An antibody Fv against a nuclear transport factor 2 family protein

An isoleucine on a strand of this Terrabacteria group protein, a member of the nuclear transport factor 2 family, offered the starting antibody both a backbone to pair with and a hydrophobic side chain to cover. All structures and outcomes here were computed, by predicting complexes and comparing their interfaces, and none was measured.

Target: MVINDFVSAMQSKDHEALAACFAEECRLFDYCPSVVKRQNSFLFGRNAIEMYYHNKFMFGGFGMLDPRVVNERTVNFYADYNGTIIHALAQIENCTDGSCSLDDSLIRELVIRPA

Starting antibody: VH: QVQLQQSGADLVRPGASVKLSCTASGFSFLNQYIHWVKQRPEQGLEWIGRIVAILGRTKYAPKFQDKATLTADTSSNTAYLQLSSLTSEDTAVYYCGRGGDLSSWGQGTTLTVSS VL: DIVMTQSQKLMSTSVGDRVSITCKASQIVDHYLAWYQQKPGQSPKPLIYLASNRHTGVPDRFTGSGSGTDFTLTINNVQSDDLADYFCLQSKEVPYTFGAGTKLELK

Residues are numbered sequentially along each chain. The heavy chain gathered around that isoleucine, target Ile85, while the light chain lay against target residues 57 to 61. The starting design was the first lead.

1. The first candidate changed heavy-chain glutamine 32 to threonine, arginine 57 to histidine and glycine 100 to tyrosine. Gln32 had hydrogen-bonded to target Thr84, Arg57 had formed a salt bridge with Asp66, and Gly100 had paired backbones with Asn82. It ranked far worse and could not be placed reliably. A lost charge pair or crowding at the glycine could have been responsible.

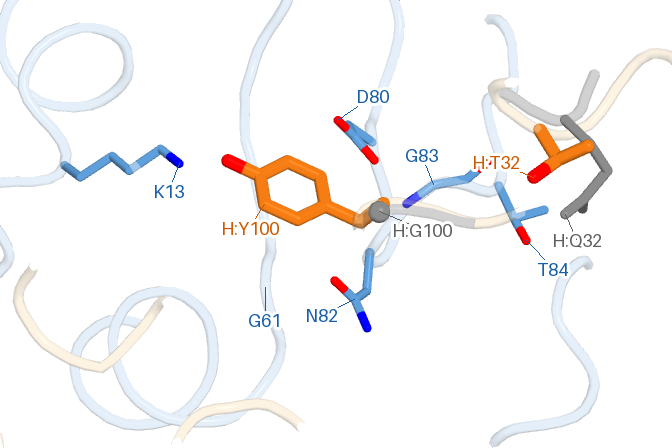
Heavy-chain glycine 100 to tyrosine and glutamine 32 to threonine, overlaid on the earlier pose near target Asn82 and Thr84, with old side chains gray, new ones orange and the target blue. Here and below, any dashes link polar atoms that lie close in one sampled model; the discussion ignores those that don't recur across predictions.

2. Heavy-chain tyrosine 33 to phenylalanine came with light-chain leucine 50 to histidine and asparagine 53 to serine. Tyr33 had hydrogen-bonded to target Asp80 and the Gly83 backbone while covering Ile85; Leu50 had rested on Gly60 and Gly61; Asn53 had no lasting contact. The predicted loss was large, and the binding arrangement became uncertain. No single mutation could be blamed.

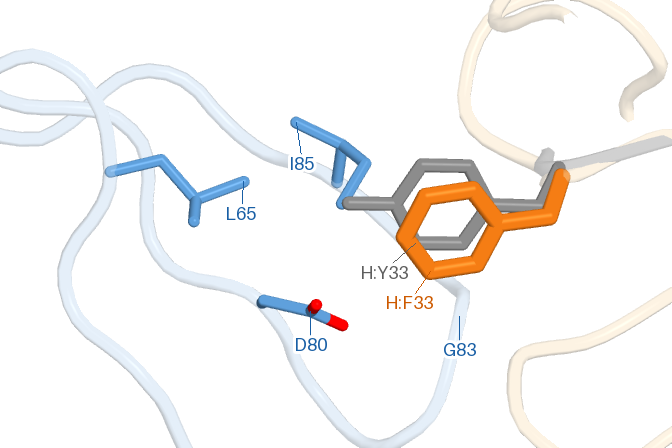
Heavy-chain tyrosine 33 to phenylalanine, overlaid on the earlier pose near target Asp80, Gly83 and Ile85.

3. Next came heavy-chain tyrosine 33 to tryptophan, with light-chain histidine 31 to tryptophan and leucine 50 to arginine. The old residues had lain against target Ile85, Met58 and Phe59, and the glycine pair, respectively. Together the mutations were expected to hurt badly, and no dependable complex emerged. Every replacement was larger, so crowding was plausible.

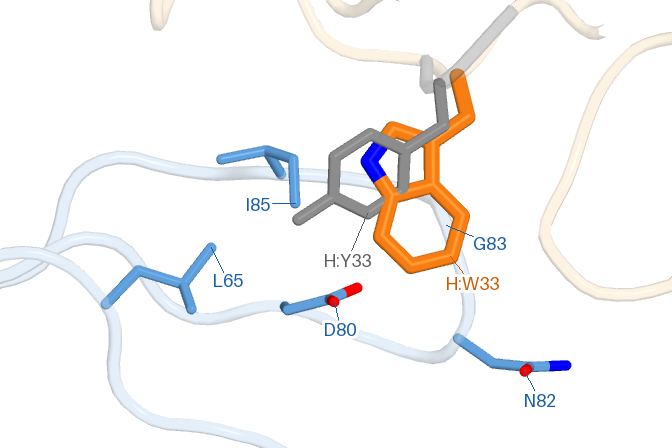
Heavy-chain tyrosine 33 to tryptophan beside target Asp80, Gly83 and Ile85.

4. Heavy-chain glutamine 32 to valine removed the amide that had hydrogen-bonded to target Thr84. The candidate ranked better and became the current lead. Val32 only grazed Gly83 and Thr84, and hydrogen bonds vanished from heavy-chain Tyr33 to Asp80 and from light-chain Tyr32 to the Phe57 backbone. The contacts did not explain the gain, though a compact, branched side chain may have steadied the loop.

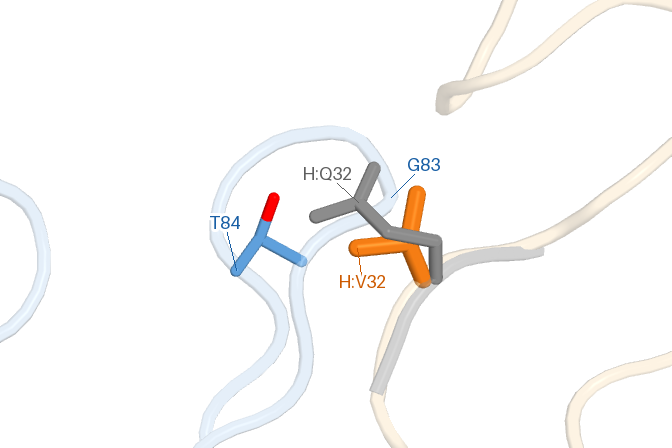
Heavy-chain glutamine 32 to valine beside target Gly83 and Thr84.

5. Heavy-chain tyrosine 33 to glutamate was combined with light-chain tyrosine 32 to aspartate and leucine 50 to glutamine. The first tyrosine had covered target Gly83 and Ile85, the second had hydrogen-bonded to Lys13, and the leucine had met the glycine pair. A large predicted loss followed, with no trustworthy placement. Stripping away nonpolar surface, or putting an acid near Asp80, may have been the cause.

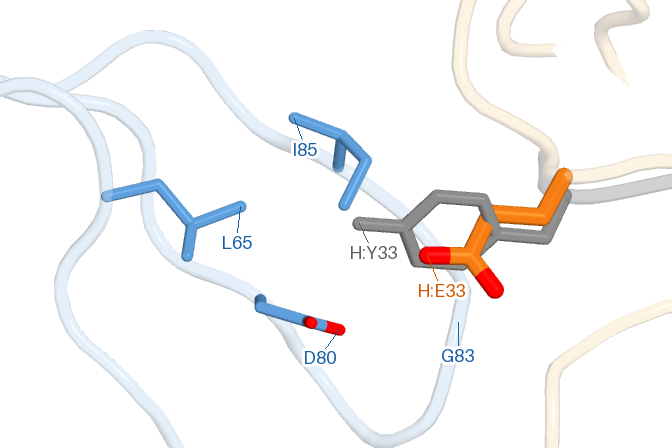
Heavy-chain tyrosine 33 to glutamate, overlaid on the earlier pose near target Asp80, Gly83 and Ile85.

6. This candidate carried heavy-chain leucine 30 to tyrosine and aspartate 101 to glutamate, plus light-chain tyrosine 32 to arginine. Leu30 had made no stable contact, Asp101 had brushed target Asn82, and Tyr32 had bonded to Lys13. The set was expected to help, and all three mutations entered the current lead. Glu101 and Arg32 both hydrogen-bonded to Asn82, light-chain Asn53 gained a bond to the Phe59 backbone, and Tyr30 remained unengaged. Long polar side chains probably suited the asparagine's amide, which both donates and accepts, but credit could not be divided.

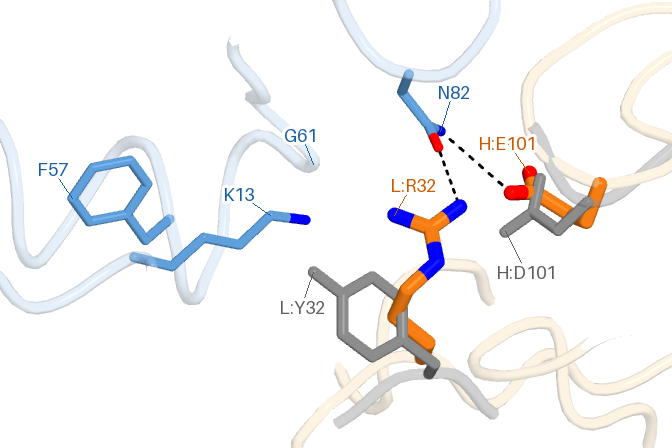
Light-chain tyrosine 32 to arginine and heavy-chain aspartate 101 to glutamate, with target Lys13, Phe57, Gly61 and Asn82.

7. Heavy-chain asparagine 31 to glutamine and arginine 57 to tyrosine accompanied light-chain arginine 32 to tyrosine. These residues had held the target's Ile85 backbone, Asp66 and Asn82, respectively. The result ranked much worse, and its position on the target was doubtful. Disturbing several polar anchors together was probably too much.

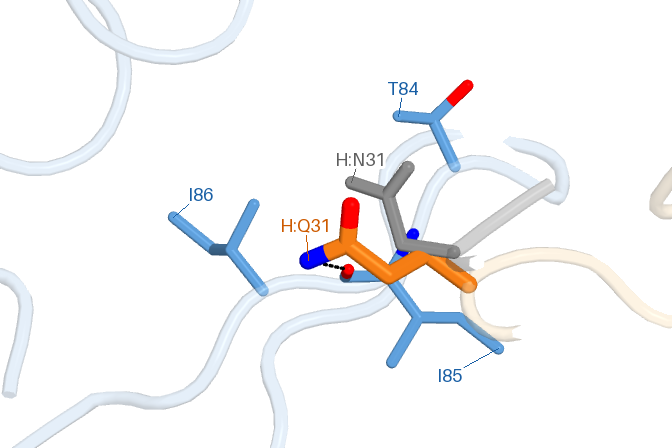
Heavy-chain asparagine 31 to glutamine beside target Thr84, Ile85 and Ile86.

8. Heavy-chain tyrosine 33 to glutamine was tested alone, replacing the ring that had lain over target Gly83 and Ile85. It was expected to hurt severely, and the model found no convincing complex. Glutamine could in principle keep the backbone bond to Gly83, so the ring's broad, flat surface was probably what it lacked.

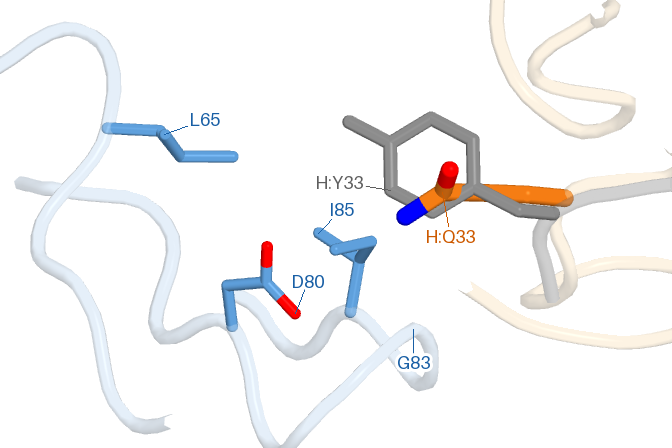
Heavy-chain tyrosine 33 to glutamine, overlaid on the earlier pose near target Asp80, Gly83 and Ile85.

9. Heavy-chain isoleucine 34 to methionine altered a residue with no persistent target contact. The ranking was essentially unchanged, and the current lead stayed. Met34 also remained off the interface, although light-chain His31 lost touch with target Met58. One hydrophobic residue apparently served about as well as the other.

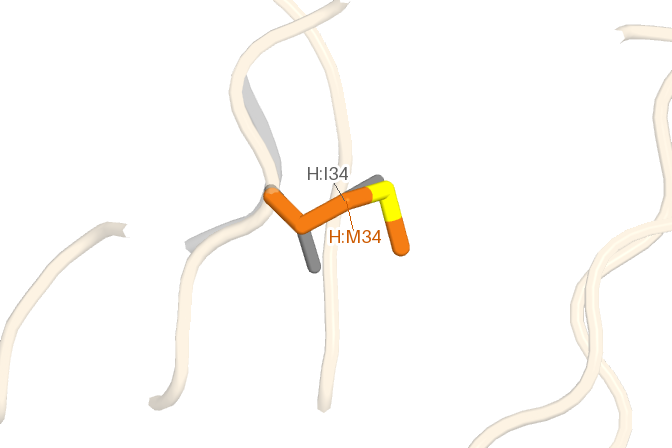
Heavy-chain isoleucine 34 to methionine, with no target residue near enough to draw.

10. Heavy-chain tyrosine 33 to tryptophan returned, now with heavy-chain isoleucine 54 to phenylalanine and light-chain leucine 50 to methionine. Tyr33 and Ile54 had shared target Ile85, Ile54 also touching Tyr78, while Leu50 had covered the glycines. The candidate ranked far worse, with no reliable binding mode. All the replacements were hydrophobic, suggesting that shape mattered too.

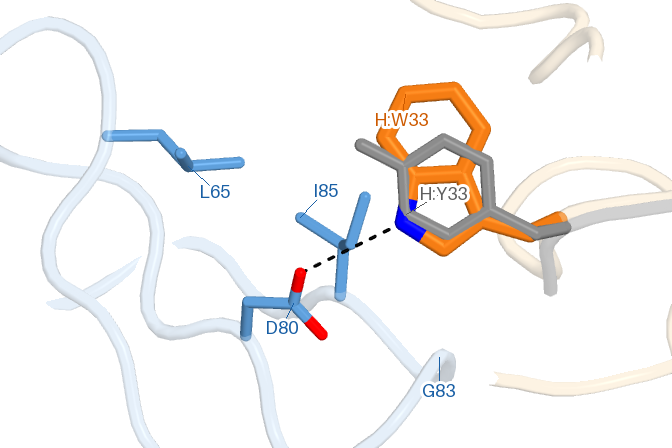
Heavy-chain tyrosine 33 to tryptophan near target Leu65, Asp80, Gly83 and Ile85.

11. Light-chain arginine 32 to phenylalanine replaced a hydrogen-bond partner of target Asn82. The predicted loss was large. The ring only skimmed Phe57 and Gly61, and light-chain Asn53 lost its bond to Phe59. Since tyrosine had served here in earlier leads, the likely problem was the absence of any polar group rather than the ring itself.

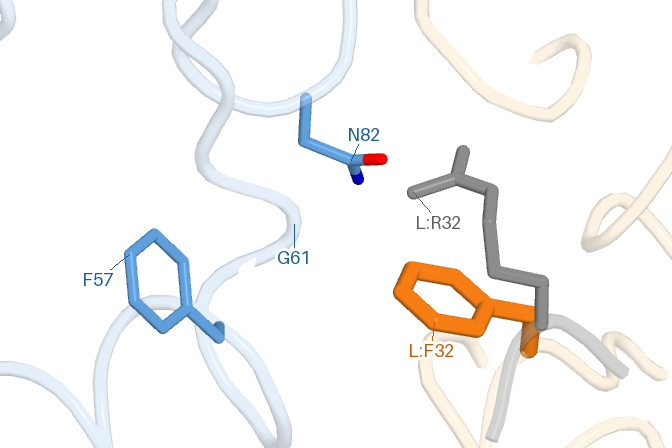
Light-chain arginine 32 to phenylalanine among target Phe57, Gly61 and Asn82.

12. Heavy-chain arginine 57 to leucine took away the charge paired with target Asp66. This ranked worse. Leu57 found no steady partner, and the bonds from heavy-chain Glu101 to Asn82 and light-chain Asn53 to Phe59 disappeared. The salt bridge may therefore have helped to orient the whole antibody.

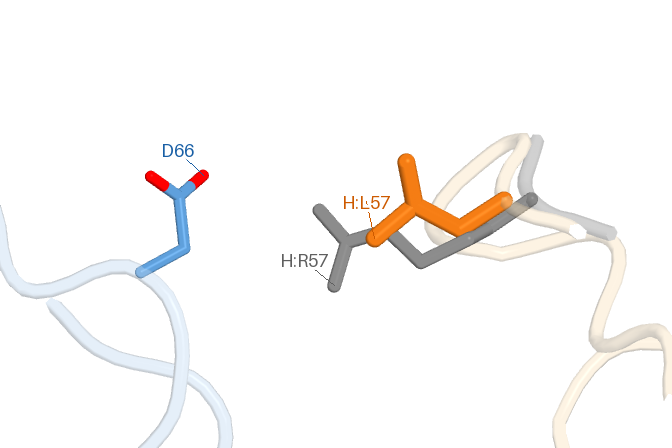
Heavy-chain arginine 57 to leucine opposite target Asp66.

13. Light-chain leucine 50 to tryptophan enlarged the residue resting on target Gly60 and Gly61. It was expected to hurt greatly. Trp50 reached Phe59, Gly60 and Asn82, but light-chain His31 lost Met58 and Asn53 lost its bond to Phe59. Glycines allow a close approach, and the bulky indole probably wedged the surfaces apart.

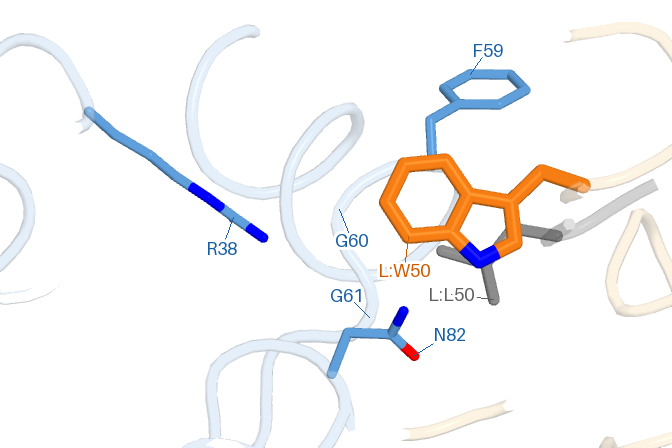
Light-chain leucine 50 to tryptophan near target Phe59, Gly60, Gly61 and Asn82.

14. Heavy-chain glutamate 101 to histidine changed the other side chain bonded to target Asn82. The outcome was a predicted loss. His101 kept that bond, but light-chain Arg32 gave up Asn82 and settled against Gly61, and the light-chain Asn53 bond to Phe59 went too. Glutamate's charge and reach may have helped hold the arginine in place.

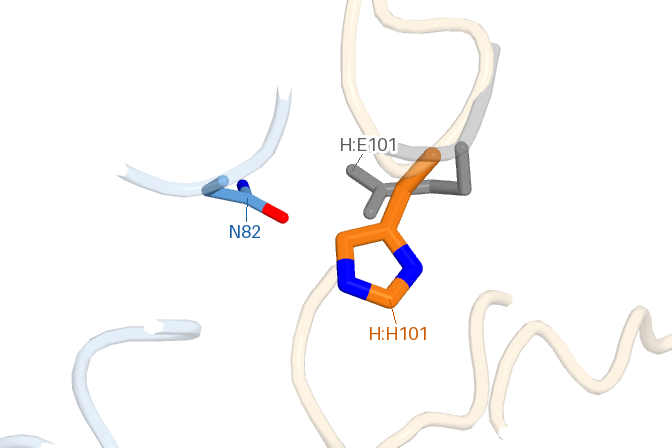
Heavy-chain glutamate 101 to histidine beside target Asn82.

15. Heavy-chain phenylalanine 29 to valine shrank a residue that had not engaged the target steadily. The candidate ranked better and became the current lead. Val29 made no lasting contact either, and the light-chain Asn53 bond to Phe59 was lost, so that bond seemed dispensable. The contacts offered no explanation, though the loop carrying heavy-chain Asn31 and Tyr33 may have sat more favorably.

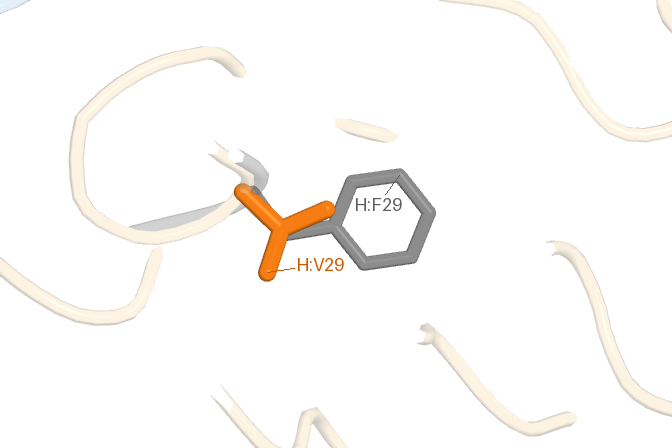
Heavy-chain phenylalanine 29 to valine, with no target residue within drawing range.

That candidate was the best overall, ranking far better than the start with a confidently predicted interface. It carried heavy-chain Val29, Tyr30, Val32 and Glu101, and light-chain Arg32.

Final antibody: VH: QVQLQQSGADLVRPGASVKLSCTASGFSVYNVYIHWVKQRPEQGLEWIGRIVAILGRTKYAPKFQDKATLTADTSSNTAYLQLSSLTSEDTAVYYCGRGGELSSWGQGTTLTVSS VL: DIVMTQSQKLMSTSVGDRVSITCKASQIVDHRLAWYQQKPGQSPKPLIYLASNRHTGVPDRFTGSGSGTDFTLTINNVQSDDLADYFCLQSKEVPYTFGAGTKLELK

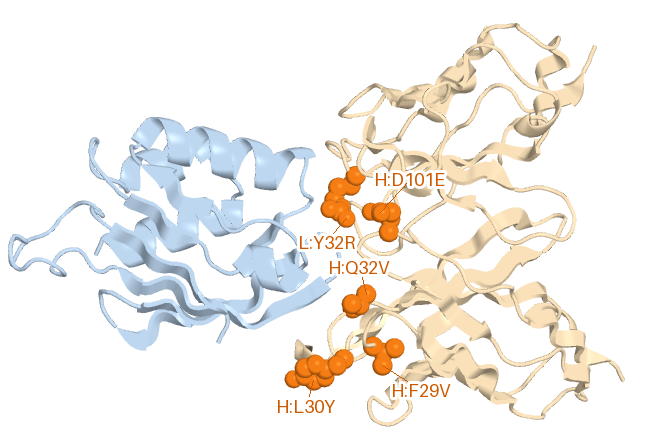
The final complex, with the target pale blue, the antibody pale orange and side chains that differ from the start as orange spheres.

On this target, the predictions favored backbone pairing from heavy-chain Asn31, Tyr33 and Gly100 to target Ile85, Gly83 and Asn82, respectively. They kept the Tyr33 ring over Ile85, aliphatic heavy-chain Ile54 and Leu55 against Tyr78 and Ile85, and light-chain His31 against Met58, and they preferred a compact heavy-chain valine beside Thr84. Target Asp66 called for the positive charge of heavy-chain Arg57, Asn82 for long polar partners in heavy-chain Glu101 and light-chain Arg32, and the glycine pair for the modest bulk of light-chain Leu50. The predictions argued against trading the heavy-chain Tyr33 ring for a flexible polar side chain, replacing either arginine with a nonpolar residue, or crowding the glycine loop for the sake of extra contact.